Target, bacterial phosphonoacetate hydrolase (possibly a single domain of it): MTDDVTKDSNGNILADGDSVTLIKDLKVKGSGGVTLKRGTLVKNIRLTGDTDEIEANVDKVRGLVLRTEFVKKA

Starting binder, a nanobody: EVQLQASGGGFVQPGGSLRLSCAASGAISEIDAMGWFRQAPGKEREFVSAITVRSPPKHYYADSVKGRFTISRDNSKNTVYLQMNSLRAEDTATYYCAWKTKAPEDVSIIYWGQGTQVTVSS

Backbone model:
């Protein structure tokens, strides 16, 4: 049976509205080369249908898609 | 730049069906996936379904729509379709066609088009 549950880098279950922190610096293409620093708090995440990713707004950038392997539940 | 043109919304009774279409144009080579989100009054936008633009494509569905909605893509027209069957009142929302950038780095971005209204009511 395929597990369709979104989990952070430590295996903790993620849900809409959760907060996560980045476990490494992440580069954002198309936003002027912005880097999101390790430890940045990302609030109010939204699940996508892909359990390897989440969507969130960070600072003034909307629609950012972060891979779950790079986040941990706050 | 990518432009999205969505259509196919409307009013339907519970148990009915609708098919949404979304055509992409412009810088379509930047598209990694296309799909649909929806937003009901007083609620946050939520994911509905997506399909990747690669071969073979992957299909994704929110749990609330699995088994009832089917996403498909016509590669020759850069158009995605959402077949919505067994519609329920809770499916009432504005549906937004969306696309996601390719992510050669660590992060991609989702952009949303104009919404189309779907109303399911007796």
């Amino acid at each position: 049976m395929t597990d369709d549950v979104t989990k952070d880098s430590n295996g903790n279950i993620l849900a809409d509205g959760d907060s996560v922190t980045l476990i490494k610096d992440l580069k954002v293409k198309g936003s002027g080369g912005v880097t999101l620093k390790r430890g940045t708090l990302v609030k109010n995440i939204r699940l996508t249908g892909d359990t390897d990713e989440i969507e969130a707004n960070v600072d003034k950038v909307r629609g950012l898609v972060l891979r779950t392997e790079f986040v941990k539940k706050a | 730049e990518v432009q999205l043109q969505a259509s196919g919304g409307g009013f339907v009774q519970p148990g009915g069906s609708l098919r949404l279409s979304c055509a992409a144009s412009g810088a379509i080579s930047e598209i990694d996936a296309m799909g649909w989100f929806r937003q009901a009054p007083g609620k946050e936008r939520e994911f509905v379904s997506a399909i990747t633009v690669r071969s073979p494509p992957k299909h994704y569905y929110a749990d609330s729509v699995k088994g009832r909605f089917t996403i498909s893509r016509d590669n020759s027209k850069n158009t995605v379709y959402l077949q919505m069957n067994s519609l329920r009142a809770e499916d009432t929302a504005t549906y937004y066609c969306a696309w996601k950038t390719k992510a050669p780095e660590d992060v991609s971005i989702i952009y949303w088009g104009q919404g189309t209204q779907v109303t399911v009511s007796s």

The site comprised target strands carrying Leu26 to Val28, Glu53, Glu55 and Leu64 to Arg67, together with neighbouring loops. The binder's CDR3 loop lay along these strands, while its framework residues Glu44, Phe47 and Tyr60 met the target between Asn44 and Asp50. Numbering is sequential along each chain, with no antibody scheme applied.

All structures and effects described here came from computation, and none was measured in an experiment. Each variant was made from, and compared with, the best design so far, called the reference.

The first variant, p.Lys100Thr, replaced a CDR3 lysine that formed a salt bridge with target Glu53 and lay against target Val65. It was predicted to weaken binding greatly. No reliable pose emerged, plausibly because threonine has neither the charge nor the reach to pair with the glutamate.

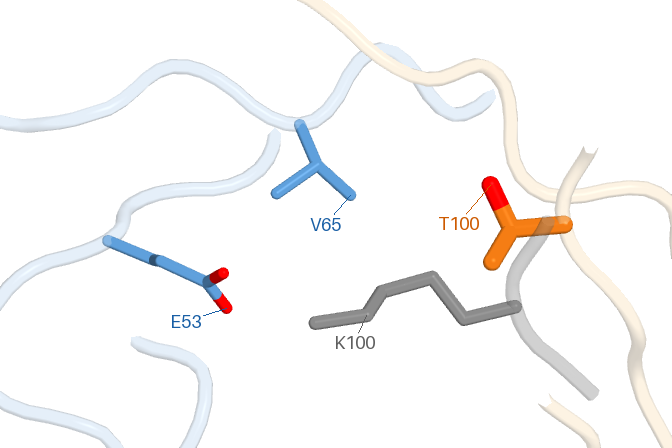
Substitution p.Lys100Thr beside target Glu53 and Val65, with the old side chain gray, the new one orange and target residues blue. The close-ups each come from a single predicted structure, whose polar contacts are dashed; the description keeps to bonds found in a majority of the models.

In p.Ile109Val, the original CDR3 residue only grazed target Val28, Lys29, Ser31 and Arg62 to Leu64. Predicted binding was essentially unchanged, and the reference stayed. Valine skimmed the same residues, suggesting that isoleucine's extra carbon had contributed little.

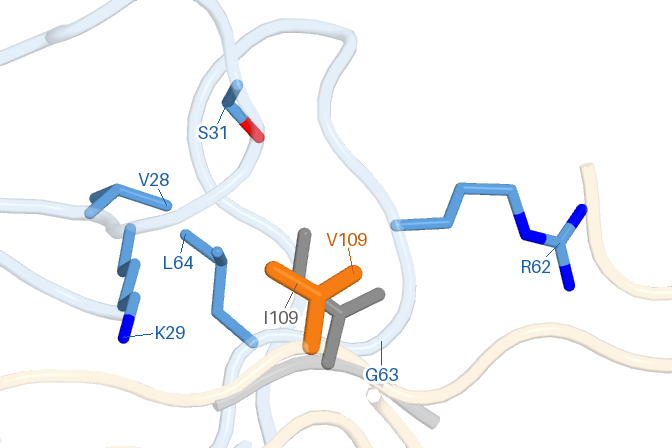
Substitution p.Ile109Val with target Val28, Lys29, Ser31 and Arg62 to Leu64.

Next, p.Glu105Leu was paired with p.Ile110Ser, both in CDR3. Glu105 had rested against target Lys27, while Ile110 covered target Glu55 and Val65 and made a backbone hydrogen bond to target Gly63. The pair was predicted to weaken binding severely, and the complex could not be modelled with confidence. Losing isoleucine's nonpolar surface was a possible cause, but neither substitution was tested alone.

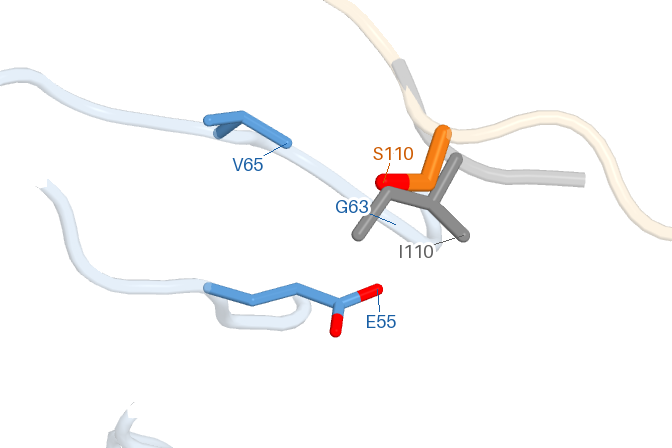
Substitution p.Ile110Ser with target Glu55, Gly63 and Val65.

The combination of p.Ser108Leu and p.Ile110Leu altered the CDR3 residues whose backbones hydrogen-bonded to target Val65 and Gly63, respectively. Binding was predicted to weaken, with no dependable pose. Such backbone pairing needs close alignment of the chains, which either new side chain might have disturbed.

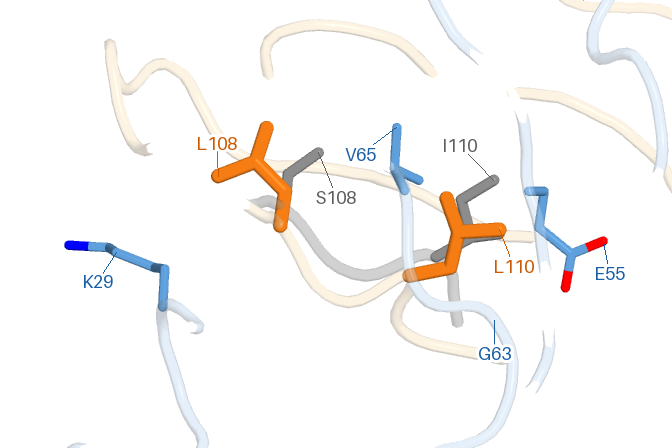
Substitutions p.Ser108Leu and p.Ile110Leu near target Lys29, Glu55, Gly63 and Val65.

With p.Val107Phe, an aromatic ring replaced a CDR3 valine nestled among target Leu26, Lys27, Val28, Leu64 and Leu66. This was predicted to weaken binding. Phenylalanine kept contact with Lys27, Val28 and Leu64 but lost Leu26 and Leu66, as though the ring were too large to settle into this mostly hydrophobic pocket.

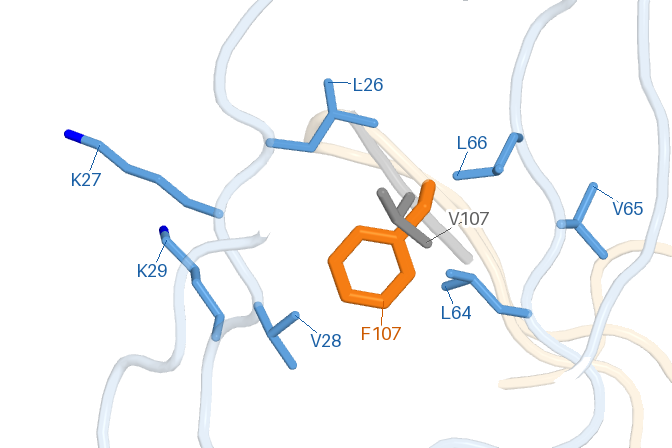
Substitution p.Val107Phe among target Leu26 to Lys29 and Leu64 to Leu66.

The single substitution p.Ser108Val returned to the serine whose backbone paired with target Val65. A large loss of binding was predicted, and the pose was uncertain. Valine can make the same backbone bond, so the result suggested that serine's side chain mattered too.

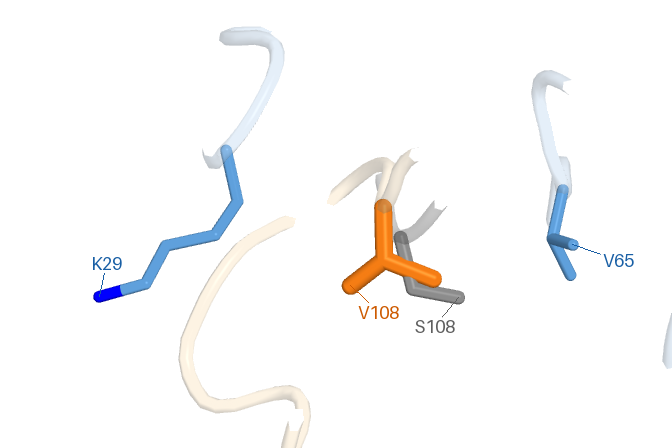
Substitution p.Ser108Val near target Lys29 and Val65.

Another variant joined p.Glu105Thr, at the residue touching target Lys27, with p.Asp106Glu, at its neighbour against target Leu26 and Phe70. It made no appreciable difference to predicted binding and was not carried forward. Thr105 hydrogen-bonded to the backbone of Lys27, Glu106 added a salt bridge to target Lys24 while keeping the old contacts, and binder Ile110 settled against target Gly63. Exposed polar bonds often barely repay the cost of displacing water, which may explain the flat result.

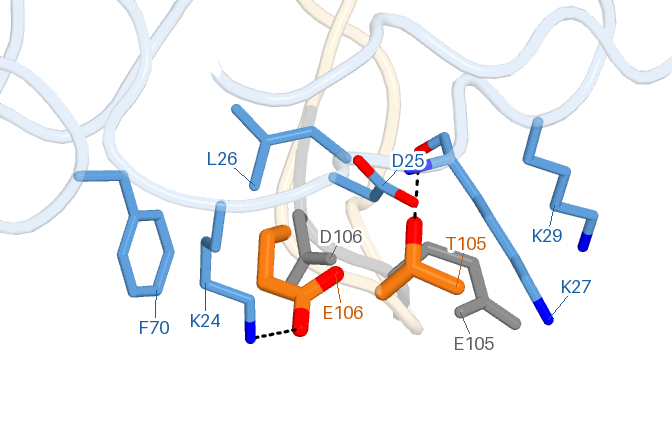
Substitutions p.Glu105Thr and p.Asp106Glu with target Lys24 to Lys27, Lys29 and Phe70.

Substitutions p.Ile109Leu and p.Ile110Val changed both the loosely engaged Ile109 and the adjacent residue covering target Glu55 and Val65. Together they were predicted to weaken binding. Leu109 met target Val28, Ser31 and Leu64. Val110 retained the backbone bond to target Gly63 and lay against Gly63 and Val65, but no longer reached Glu55.

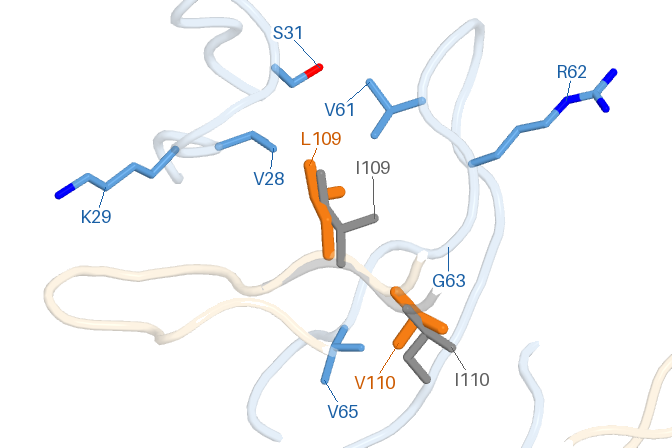
Substitutions p.Ile109Leu and p.Ile110Val near target Val28, Lys29, Ser31, Val61 to Gly63 and Val65.

Then p.Ile109Leu was tried alone, again replacing the isoleucine that brushed the target around Val28 and Leu64. Predicted binding stayed level, so the reference was kept. Leucine pressed against Val28 and Leu64, and binder Asp106 gained contact with target Lys27, to no net benefit. This pointed to Val110 as the liability in the preceding pair, perhaps because it fell short of Glu55.

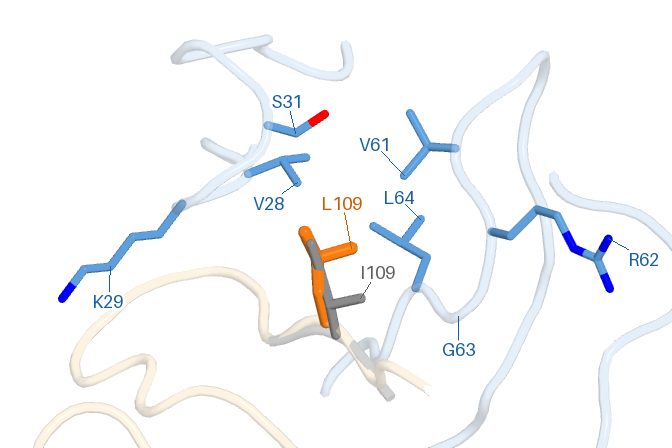
Substitution p.Ile109Leu with target Val28, Lys29, Ser31 and Val61 to Leu64.

In p.Val107Lys, a long, positive side chain replaced the valine held by target Leu26, Val28, Leu64 and Leu66. The variant was predicted to weaken binding sharply. It gave no trustworthy pose, consistent with the cost of burying a charge among hydrocarbon side chains.

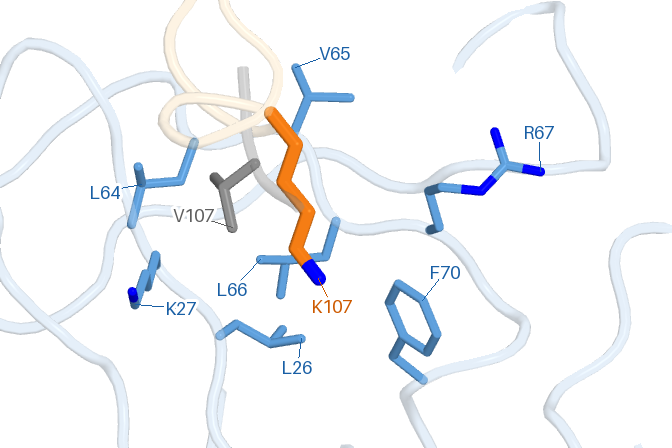
Substitution p.Val107Lys, overlaid on the reference pose, with target Leu26, Lys27, Leu64 to Arg67 and Phe70.

Substitutions p.Val107Ile and p.Ser108Gly changed that pocket valine together with the serine bonded to target Val65. Much weaker binding was predicted, and the binder could not be placed reliably. Isoleucine may have crowded the pocket, or glycine may have loosened the backbone, but the effects could not be separated.

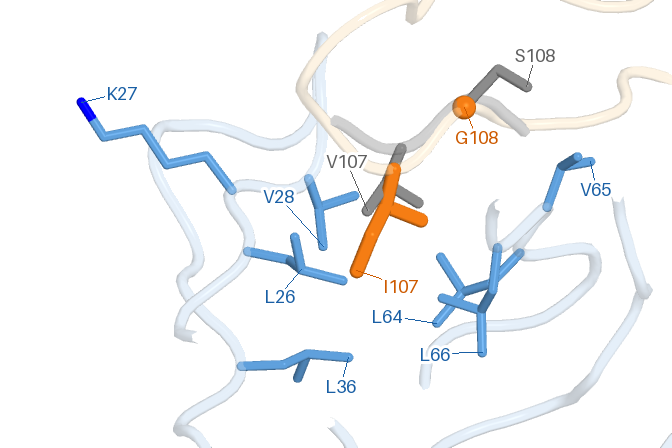
Substitutions p.Val107Ile and p.Ser108Gly near target Leu26 to Val28, Leu36 and Leu64 to Leu66.

A further pairing, p.Glu105Gln with p.Ser108Leu, altered the residues meeting target Lys27 and Val65, respectively. It was predicted to weaken binding drastically and left the pose unresolved. Given the earlier results at position 108, leucine was the likelier cause, although glutamine was not cleared.

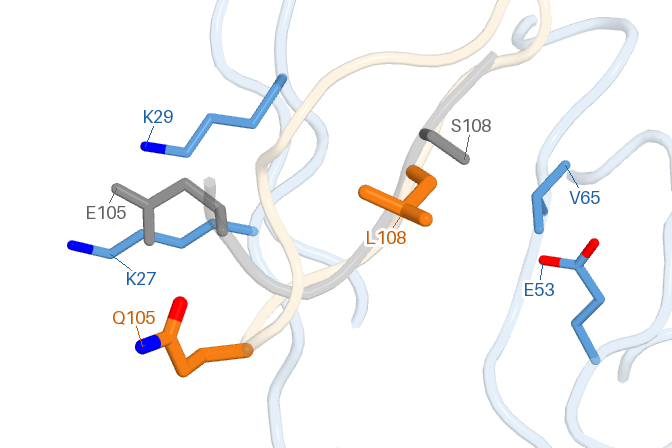
Substitutions p.Glu105Gln and p.Ser108Leu near target Lys27, Lys29, Glu53 and Val65.

The variant p.Val107Asp put a short, negative side chain in place of the valine lodged between target Leu26 and Leu64. Predicted binding fell steeply, with no credible pose. Since both charges had fared badly, the pocket appeared to need a nonpolar occupant.

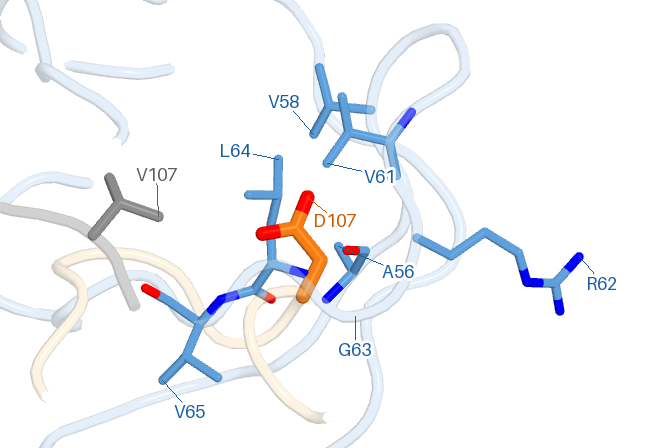
Substitution p.Val107Asp, overlaid on the reference pose, with target Ala56, Val58 and Val61 to Val65.

Next came p.Ala103Glu with p.Ile109Tyr. In CDR3, Ala103 had no consistent target contact, and Ile109 only skirted the surface around target Val28 and Leu64. The pair was predicted to strengthen binding and became the reference. Glu103 lay against target Arg67, while Tyr109 contacted target Val28, Lys29, Val61 and Leu64 and hydrogen-bonded to the backbone of Lys29. Meanwhile, binder Glu44 lost its salt bridge to target Arg46, and binder Val107 lost touch with target Val28 and Leu66. Tyrosine may have filled space that the aliphatic residues left open, and glutamate suited a basic neighbour, but neither could be credited alone.

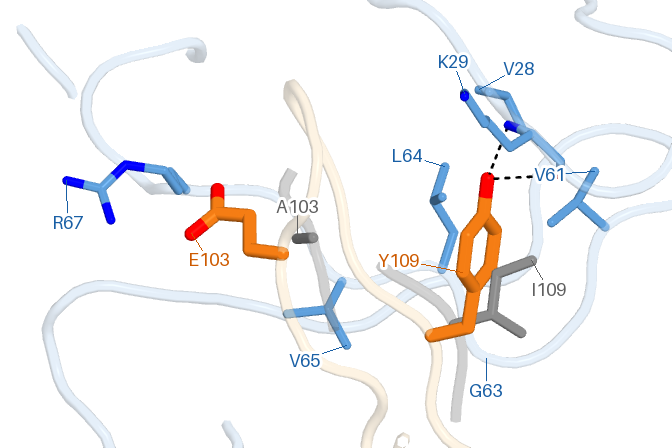
Substitutions p.Ala103Glu and p.Ile109Tyr with target Val28, Lys29, Val61 and Gly63 to Val65, plus Arg67.

On this background, p.Glu105Asn replaced a glutamate that now made only glancing contact with target Lys27 and Lys29. It was predicted to strengthen binding and was adopted as the reference. Asparagine merely brushed Lys27, and binder Asp106 lost contact with target Leu26, so the contacts did not explain the gain.

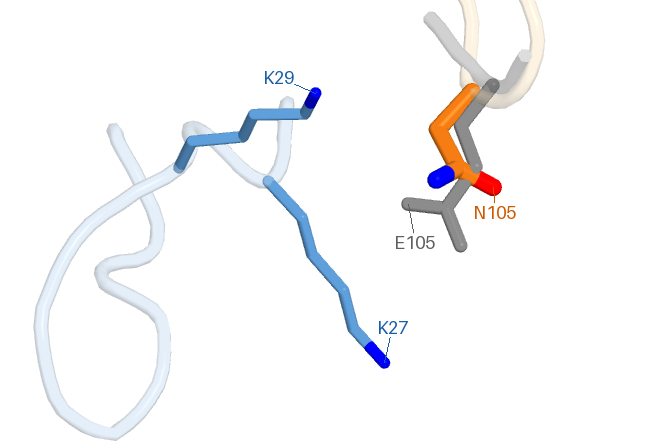
Substitution p.Glu105Asn beside target Lys27 and Lys29.

The substitution p.Ser108Ala removed only the hydroxyl from the residue whose backbone paired with target Val65. The prediction was a major weakening of binding. That backbone bond survived, but the pose shifted. Binder Asp106 left target Phe70 and hydrogen-bonded to the backbone of target Lys27, while binder Tyr109 lost both its bond and its packing with target Lys29. Bulk alone could not account for the results at position 108, so serine's hydroxyl may have helped hold the loop in shape.

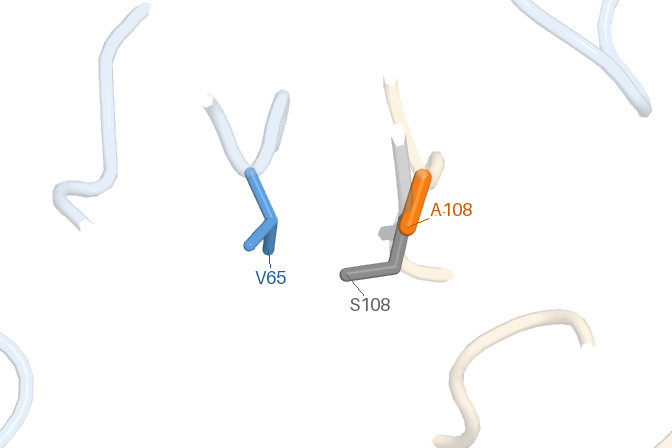
Substitution p.Ser108Ala beside target Val65.

In p.Pro104Glu, the original CDR3 proline had touched target Lys29 in the starting design but had no stable contact in the current reference. Binding was predicted to strengthen, and this variant became the reference. Glu104 formed a salt bridge with Lys29, although binder Glu103 no longer packed against target Arg67. The gain probably came from placing an acid within reach of the lysine.

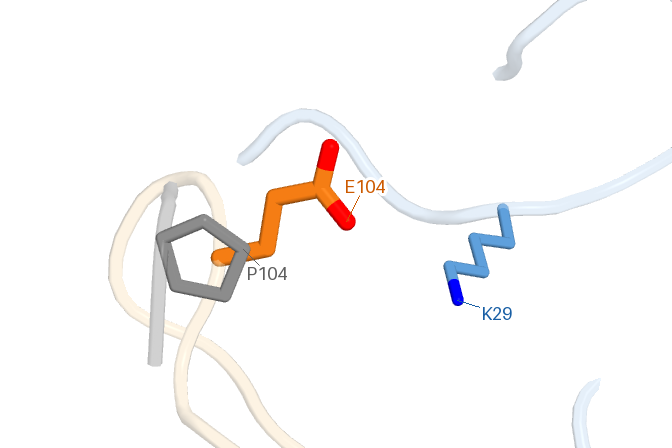
Substitution p.Pro104Glu beside target Lys29.

The best design overall carried p.Ala103Glu, p.Pro104Glu, p.Glu105Asn and p.Ile109Tyr: EVQLQASGGGFVQPGGSLRLSCAASGAISEIDAMGWFRQAPGKEREFVSAITVRSPPKHYYADSVKGRFTISRDNSKNTVYLQMNSLRAEDTATYYCAWKTKEENDVSYIYWGQGTQVTVSS

It was predicted to bind much more strongly than the starting nanobody, and its interface was modelled with confidence. That model showed salt bridges from binder Glu44, Glu103 and Asp106 to target Arg46, Arg67 and Lys24, respectively, alongside those of Lys100 and Glu104.

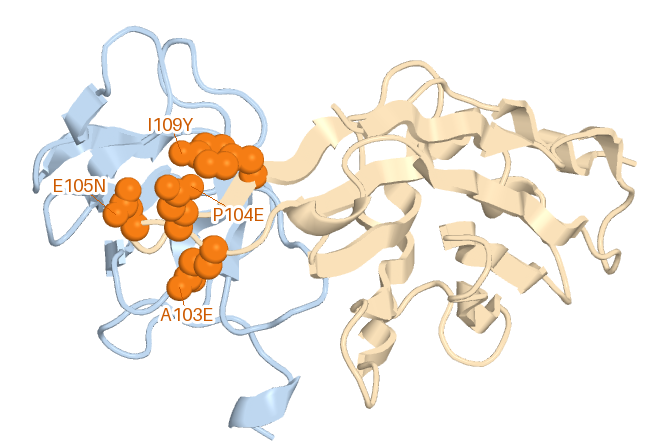
The final complex, with the target pale blue, the binder pale orange and side chains differing from the start as orange spheres.

Overall, the predictions favored a CDR3 paired through its backbone with target Val65 and Gly63, with serine at binder position 108 and isoleucine at 110. They favored a compact, nonpolar valine at 107 for the pocket around target Leu26, Val28 and Leu64, and a positive lysine at 100 facing target Glu53. Gains came with glutamate at 104 facing target Lys29, asparagine at 105, and the combination of glutamate at 103 near target Arg67 with tyrosine at 109. Framework Glu44, Phe47, Tyr60 and Trp112 also met the target but were never varied. The changes to avoid were a charge or phenylalanine at 107, replacement of Ser108, loss of the long basic side chain at 100 and, less certainly, shortening of Ile110.